# An antibody Fv against a Coccomyxa rhodanese domain

This site on a rhodanese domain-containing protein from Coccomyxa poses a problem of mixed chemistry. A polar, glutamine-bearing loop lies among hydrophobic side chains, with acids and arginines close by. A binder must cover the nonpolar surface while compensating any polar group it strips of water. All structures and changes in binding described here come from computational prediction, and none has been measured experimentally.

Target sequence: MPIGFIEGKELAALLRGPEKASTCVLDVRDADFAGGHIPGVLNIWSDEFAGDDSVDSIIKQHAFTQYKMIVVTCFMSQQRGPSCARRVDSRLEMLNDPGRPAVKVLYGGMRKFKQDYAGQPDLLEDC

Starting Fv: VH: EVQLVESGGGLVKPGGSLKLSCTASGFTFSKYDMSWVRQTPEKRLEWVAFISRPGKLKYYPDTVKGRFTISRDNAENTLYLQMSSLKSEDTAIYYCARVDDDGLAYWGLGTTLTVSS VL: DIQMTQSPSSLSASLGGRVTITCKASQDIYRQVAWYQHKPGKGPRLLIHYSDELQPGIPSRFSGSGSGRDYSFSISNLEPEDVATYYCLQALFGYSFGAGTKLELK

Modelled complex:
Amino acid sequence: MPIGFIEGKELAALLRGPEKASTCVLDVRDADFAGGHIPGVLNIWSDEFAGDDSVDSIIKQHAFTQYKMIVVTCFMSQQRGPSCARRVDSRLEMLNDPGRPAVKVLYGGMRKFKQDYAGQPDLLEDC
Amino acid sequence: EVQLVESGGGLVKPGGSLKLSCTASGFTFSKYDMSWVRQTPEKRLEWVAFISRPGKLKYYPDTVKGRFTISRDNAENTLYLQMSSLKSEDTAIYYCARVDDDGLAYWGLGTTLTVSS
Amino acid sequence: DIQMTQSPSSLSASLGGRVTITCKASQDIYRQVAWYQHKPGKGPRLLIHYSDELQPGIPSRFSGSGSGRDYSFSISNLEPEDVATYYCLQALFGYSFGAGTKLELK
């Protein structure tokens, strides 16, 4: 199944509205996490998603099933973000949970999000 | 200056194995994801492996999955491709490529693998 | 795997002219397309990434466009050094190259 994308402005609206608490932002960057991130983001390096057992542990440890949406990002949303999103989505499907979260990738990654929301500390911190 | 130098190519019989190496210099190797790409005799470019900079996350196309293993040694600035169960269609020039945010921006000159009876 | 269908396979054009090469992806790839120039004896050279963003040092006569599944690459004001094979690449999941377009001058 293809993983869907979410536009930065749609994510910004979720984070500024009533759906904030039901939206998980998963940033899979590693050393390139520096230079700005979404406040409250969950940063887990993409390498931690290499095995099914590791993905299952992450889902359980961070209670992914309690969210309506998991938004996965990396720098450009090439490779790391889409691959981690697909792995998370696949393991969530295996749990057979009818209320499971939607898994989306941030269109344009953190590169675009940082450009679009520079100077807005409710959406971008540690610049 | 970014340099990528592949080695280890040669002539192998079908069903055989071979390990390619790529030595990197001119940049901090451990800060970049890496890939192997091959050019077939028909001049097609085919991606064959990806490895994350820490080295745990690895991807392969279906054509080589289960036969090829990518790995890296960040202390030695070296990327590897272990190939097994080789087929004649694996005959190609194999390139080491650095993965930048802009794509596969830096490539080596390649090493040739020929799989022939 | 995501397939990239590139056309045409070869192209002949005059100096100073314009050519356009297309690639169609087997699914949406969200502008995760790059274009490469490949000349014998060298590794491929990255020209354009993210559908339409030129690499530093690449002349503006090279351009890209497209979204969804449909992407285009154009060269205007053709020069002799543009004789090469050109490839599209999807970079969303793994990498998939188009079959290539061999450009020749008349």

Binder residues carry H: for the heavy chain or L: for the light chain, and target residues have no prefix. Numbering runs sequentially along each chain and follows no antibody scheme. Each design is built on and compared with the reference, the best design so far, which is initially the starting Fv.

At the start, CDR-H2 faces D30, the W45–A50 stretch and S83, while CDR-H3 touches F75 and M76. CDR-L3 hydrogen-bonds to Q79 and lies against F5, P82, S83 and R86. CDR-L1 meets F5, Y107 and the M76–Q78 loop, and CDR-L2 reaches M76 and R111.

## The D47 patch and the M76 flank

H:L57K + L:L92Y replaces two interface leucines. H:L57 rests on S46, D47 and A50, with a backbone hydrogen bond to D47, while L:L92 covers F5 and P82 and bonds backbone to backbone with Q79. The pair is predicted to be strongly deleterious. No reliable binding mode emerges, so new contacts cannot be read. Either the added charge or the larger ring may fit poorly, and the reference stands.

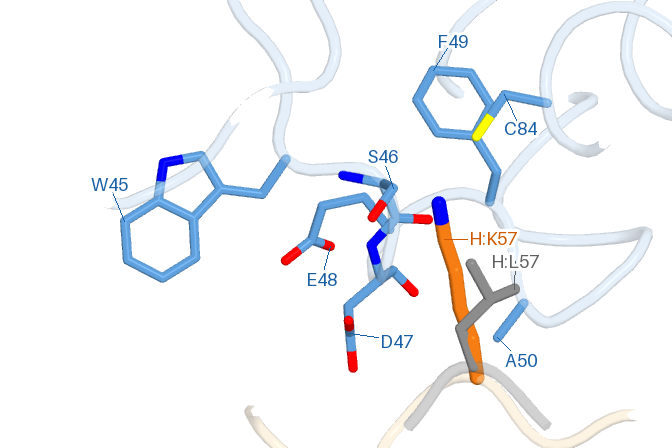
H:L57K is overlaid on the reference pose near S46, D47 and A50, with the old side chain gray, the new one orange and target residues blue. Only one of the repeated predictions is pictured each time, with dashes for its possible hydrogen bonds; the discussion ignores those that don't recur across predictions.

L:Y50R changes a CDR-L2 tyrosine that lies against M76. The design is expected to be a weaker binder and is set aside. Arginine still touches M76, but CDR-H2 rearranges, gaining bonds to D32 and D47 while losing the H:L57 bond to D47 and the H:Y59 contact with S83. A positive charge may be a poor match for a methionine surface near R111.

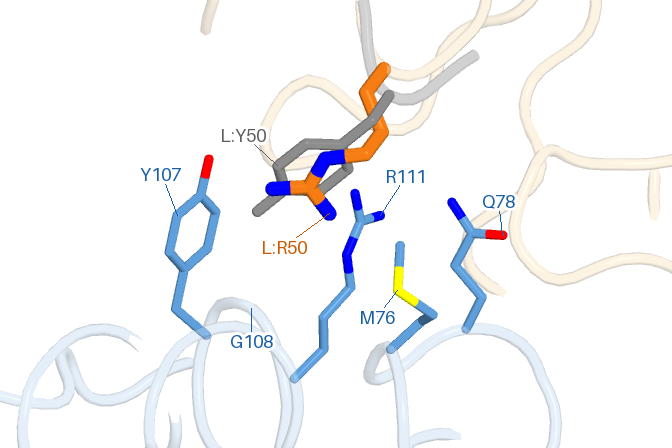
L:Y50R is shown with M76, Y107 and R111.

## CDR-L3 and the glutamine loop

In H:P54A + L:G94Y, the outgoing proline touches W45 and D47, and the glycine hydrogen-bonds to Q79 through its backbone. This combination is predicted to diminish binding sharply and is dropped. The complex cannot be modelled with confidence. A tyrosine may not fit where glycine approaches Q79, although the proline substitution could also contribute.

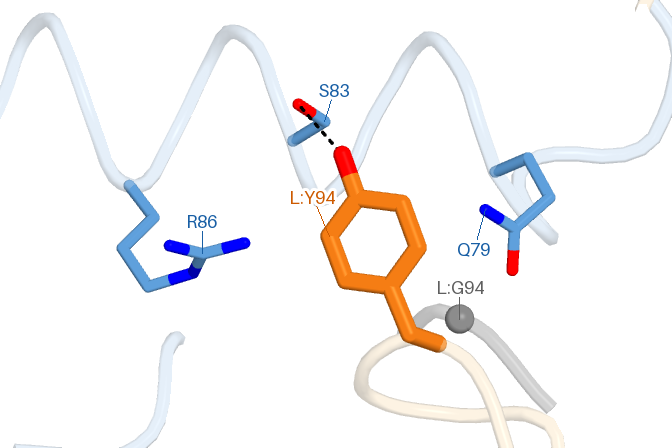
L:G94Y is shown with Q79, S83 and R86.

L:F93P removes a ring that spans P82, S83 and R86. The substitution is predicted to be neutral and is not adopted. Proline keeps P82 and S83 and trades R86 for Q79. Elsewhere, H:Y59 switches its hydrogen bond from S83 to Q79, and L:L92 gains a backbone bond to Q79. A smaller nonpolar residue apparently serves here as well as an aromatic one.

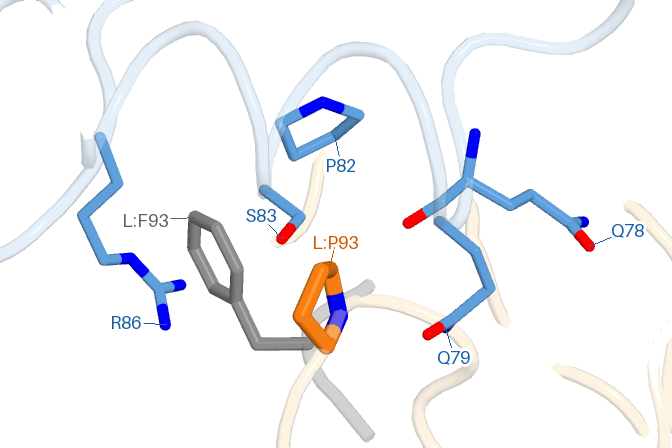
L:F93P is shown with Q79, P82, S83 and R86.

L:Q32E + L:A91S acts on the polar loop. L:Q32 hydrogen-bonds to Q78 and the backbones of M76 and S77, and the L:A91 backbone bonds to Q79. A much weaker binder is expected, so neither substitution is kept. Serine preserves the Q79 bond, but glutamate holds only S77. Glutamate lacks the amide donor of glutamine and is costlier to bury, which makes it the likelier cause, though the pair does not isolate it.

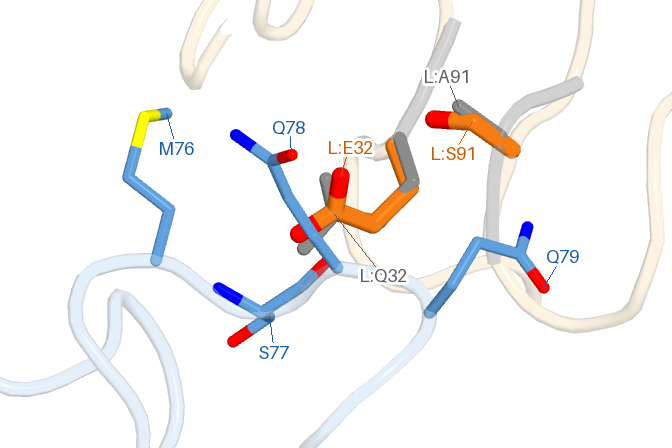
L:Q32E + L:A91S is shown with M76, S77, Q78 and Q79.

## The S83 helix and the F75 edge

H:Y59F deletes the hydroxyl from a CDR-H2 tyrosine that both touches and hydrogen-bonds to S83. It is predicted to boost binding, and this design becomes the reference. The ring stays on S83 without the hydrogen bond, and H:L57 also loses its backbone bond to D47. These contacts do not explain the gain, but the hydroxyl may cost more to desolvate than its bond repays.

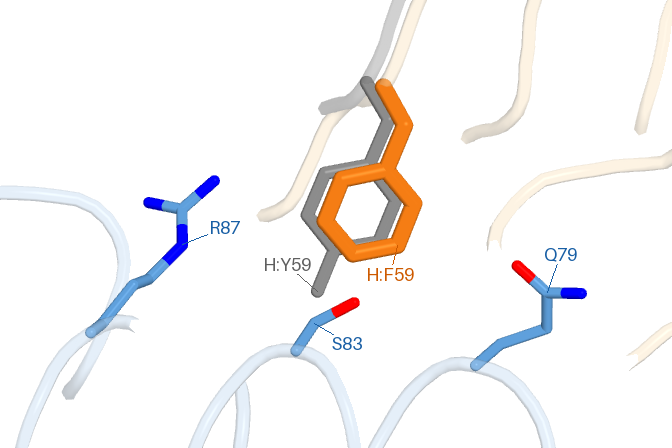
H:Y59F is shown with Q79, S83 and R87.

H:D101W + L:R31I exchanges two charged residues for hydrophobic ones. In the reference, the CDR-H3 aspartate sits against F75 and the arginine only grazes Y107. The prediction is strongly deleterious, and the pair is discarded. No dependable pose results. Tryptophan might be too large for the space beside F75, but the loss of either charge could matter too.

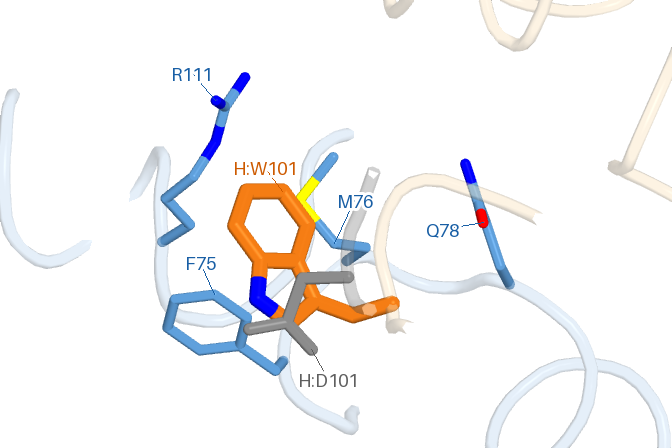
H:D101W is overlaid on the reference pose beside F75, M76 and Q78.

L:F93Q + L:G94E puts polar side chains in place of the ring on P82, S83 and R86 and the glycine bonded to Q79. Binding is predicted to diminish greatly, leaving the reference unchanged. Glutamine touches only R86, and although glutamate keeps the backbone bond to Q79, L:L92 loses its own. Reduced nonpolar cover and a distorted CDR-L3 are both plausible causes.

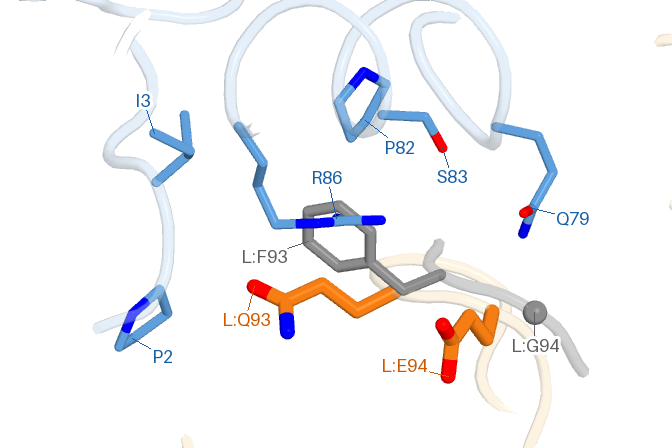
L:F93Q + L:G94E is shown with Q79, P82, S83 and R86.

L:Y50K + L:G94N alters the same glycine along with the tyrosine, which now only brushes Y107, G108 and R111. This design is expected to be a far weaker binder and is not retained. Its placement on the target is uncertain. Lysine repeats the positive charge tried at L:50, and asparagine may disturb a backbone shape that glycine permits, so either could be responsible.

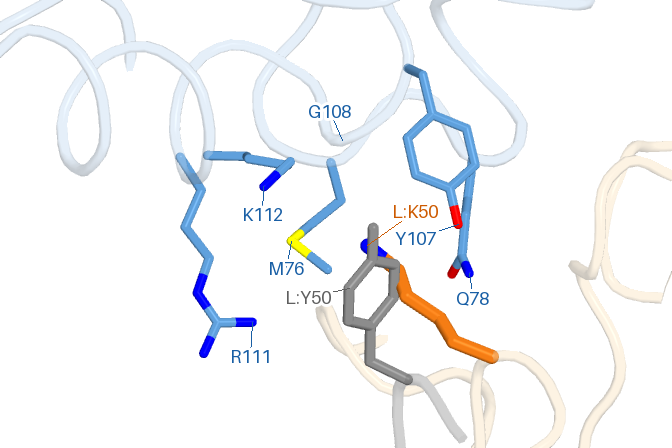
L:Y50K is shown with M76, Y107, G108 and R111.

## The charges at D30 and R80

H:R53N removes an arginine that forms a salt bridge with D30 but also lies near the like charge of R80. The substitution is predicted to be deleterious, so arginine stays. Asparagine scarcely reaches D30, and H:P54 loses W45, although H:D33 gains a salt bridge with R80. The D30 pairing seems to be worth more than relief from the nearby repulsion.

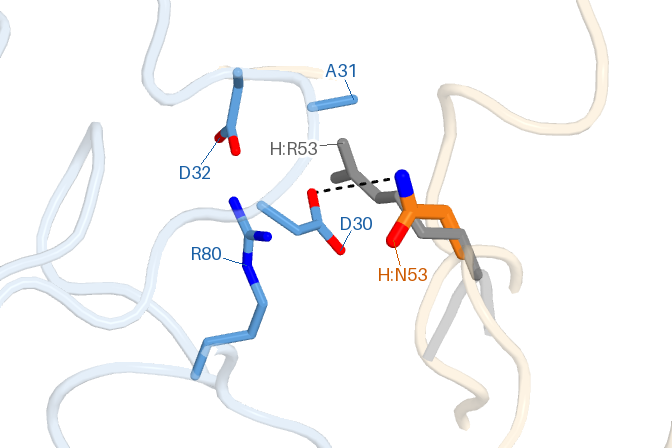
H:R53N is shown with D30, D32 and R80.

H:D33W enlarges a CDR-H1 aspartate that makes only slight contact with R80. It is predicted to diminish binding severely and is not carried forward. Tryptophan does lie against R80, but H:P54 loses W45 and L:Y95 loses Q79. The bulky ring probably displaces neighbouring contacts, and it also removes a charge complementary to the arginine.

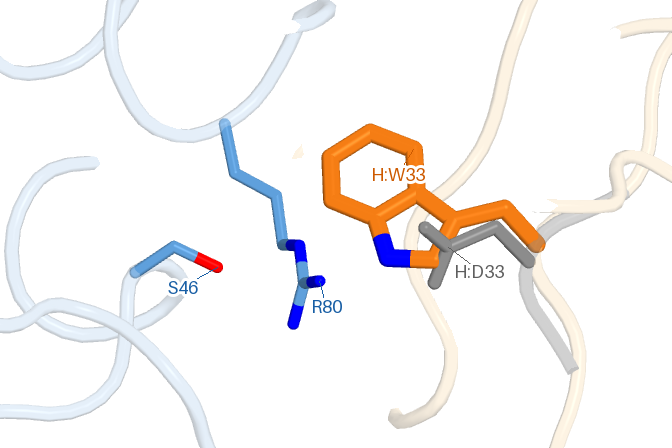
H:D33W is shown with S46 and R80.

## Around Q78, P82 and F5

H:F59Y + L:A91V restores the hydroxyl to the ring on S83 and enlarges the alanine whose backbone bonds to Q79. The net effect is predicted to be neutral, and the reference is kept. Tyrosine regains its S83 hydrogen bond, while valine keeps the Q79 bond and adds contact with Q78. Since phenylalanine was favored on its own, valine may be offsetting the cost of the reversal.

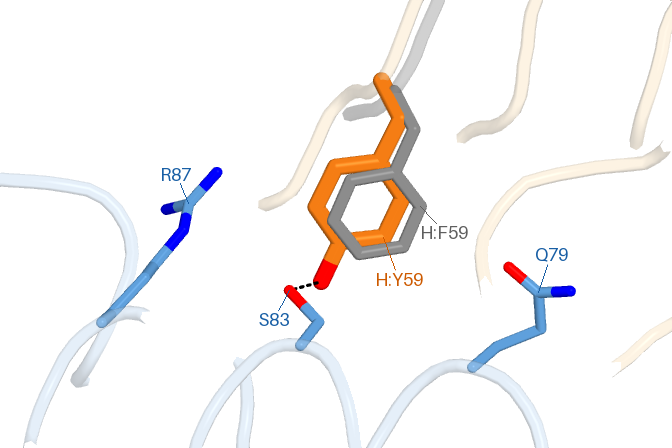
H:F59Y is shown with Q79, S83 and R87.

L:L92H changes the leucine that covers F5 and P82 and pairs with the Q79 backbone. The design is expected to be a much weaker binder, so leucine remains. Histidine keeps F5 and hydrogen-bonds to R86, but gives up P82 and the Q79 bond. New salt bridges from H:D33 to R80 and H:R53 to D32 do not compensate. Leucine likely fits this nonpolar spot in a way that also positions the loop backbone.

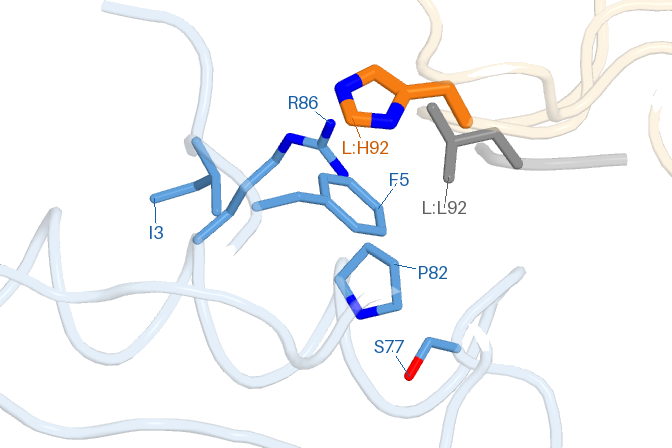
L:L92H is shown with F5, P82 and R86.

H:S52K + L:Y30V replaces a serine hydrogen-bonded to D47 and a tyrosine resting on F5 and Y107. The pair is predicted to be highly deleterious and is dropped. No trustworthy complex is obtained. Lysine may be too long for the serine's place despite the nearby acid, and valine may be too short to cover the two aromatic rings.

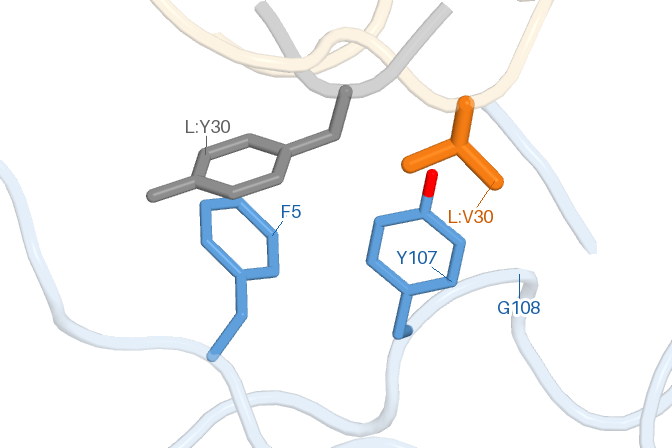
L:Y30V is shown with F5, Y107 and G108.

L:A91T + L:F93I places β-branched residues at the alanine bonded to Q79 and the phenylalanine on P82, S83 and R86. Together they are predicted to be beneficial, and both enter the reference. Threonine keeps the Q79 bond and adds one to Q78, while isoleucine retains all the ring's partners. The H:D101 backbone also bonds to Q78, and L:Q27 reaches P2. Fuller engagement of Q78 is a plausible reason, but neither substitution can be credited alone.

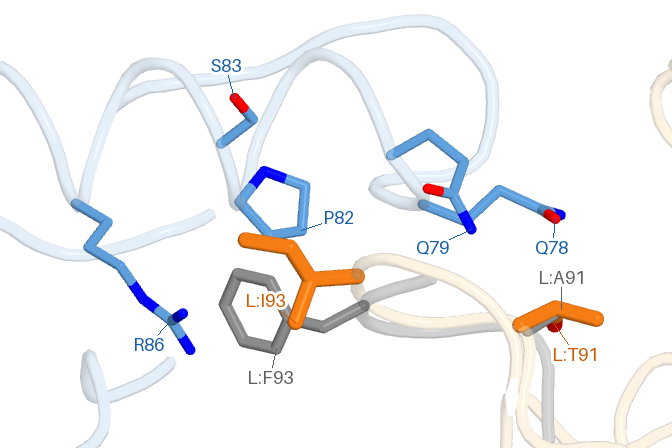
L:A91T + L:F93I is shown with Q78, Q79, P82, S83 and R86.

## The F75–Q78 stretch and the W45 edge

H:D101G removes a side chain that now touches F75 and M76, at a position whose backbone bonds to Q78. The substitution is predicted to diminish binding drastically, and aspartate is retained. The model finds no convincing pose. Glycine presumably gives up the packing and leaves CDR-H3 more flexible.

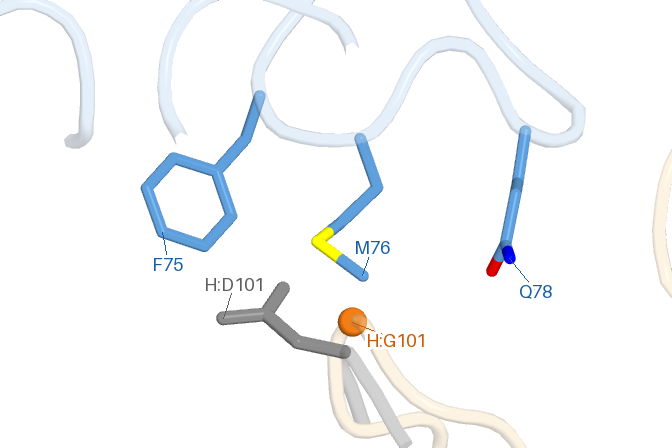
H:D101G is shown with F75, M76 and Q78.

H:P54G + L:Q32A trims the proline on W45 and D47 and the glutamine bonded to the M76 and S77 backbones. This design is expected to be a stronger binder and becomes the reference. Alanine settles against Q78, while glycine hardly touches D47. H:K56 and H:L57 each give up a contact with D47, and H:R53 packs less closely on D30. These mostly lost contacts do not account for the gain, though either smaller residue might let the Fv seat more comfortably.

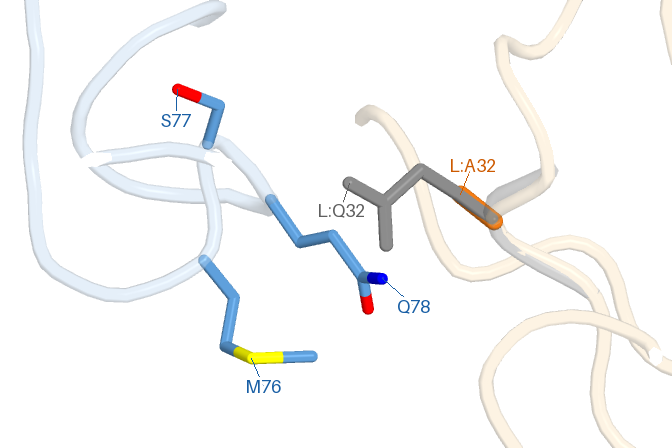
L:Q32A is shown with M76, S77 and Q78.

## The resulting interface

The best design overall carries H:P54G + H:Y59F + L:Q32A + L:A91T + L:F93I. It is expected to be a much stronger binder than the starting Fv, and its interface is modelled with confidence.

Final Fv: VH: EVQLVESGGGLVKPGGSLKLSCTASGFTFSKYDMSWVRQTPEKRLEWVAFISRGGKLKFYPDTVKGRFTISRDNAENTLYLQMSSLKSEDTAIYYCARVDDDGLAYWGLGTTLTVSS VL: DIQMTQSPSSLSASLGGRVTITCKASQDIYRAVAWYQHKPGKGPRLLIHYSDELQPGIPSRFSGSGSGRDYSFSISNLEPEDVATYYCLQTLIGYSFGAGTKLELK

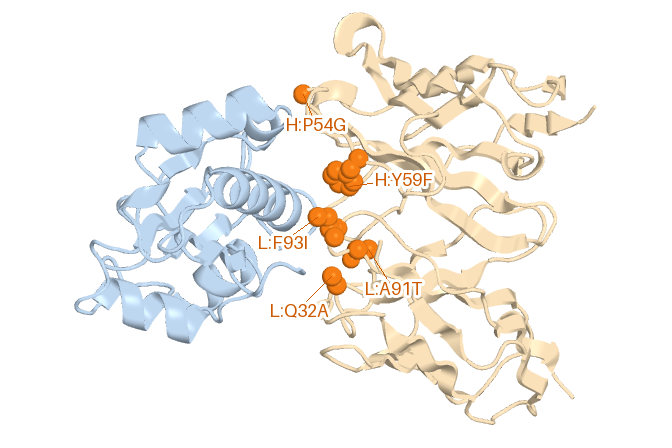
The whole final complex is shown with the target pale blue, the binder pale orange and the side chains that differ from the start as orange spheres.

## What this target wants from a binder

The predictions favor a CDR-L3 that holds Q79 through the backbones of L:91, L:92 and L:94 and covers the neighbouring surface with nonpolar side chains. That means leucine at L:92 for F5 and P82, and a hydrophobic residue such as isoleucine at L:93 for P82, S83 and R86. Q78 is well served by threonine at L:91 and alanine at L:32, although each appears only in a paired substitution. Glycine is the safest choice at L:94, since every design replacing it fares much worse, always alongside a second substitution.

Around this core, the predictions favor phenylalanine at H:59 against S83, arginine at H:53 for D30, and aspartate at H:101 beside F75. H:54 can be as small as glycine, at least together with L:Q32A. The best design also keeps H:S52 bonded to D47, L:Y30 on F5 and Y107, L:Y50 on M76, and L:E53 paired with R111, though none is shown to be essential.

The predictions argue against a positive charge at L:50, tryptophan at H:33, histidine at L:92 and glycine at H:101, and more tentatively against acids at L:32 and L:94. An extra hydrogen bond or salt bridge is no assurance of better predicted binding here, especially when it comes at the expense of the fit around Q79 and P82.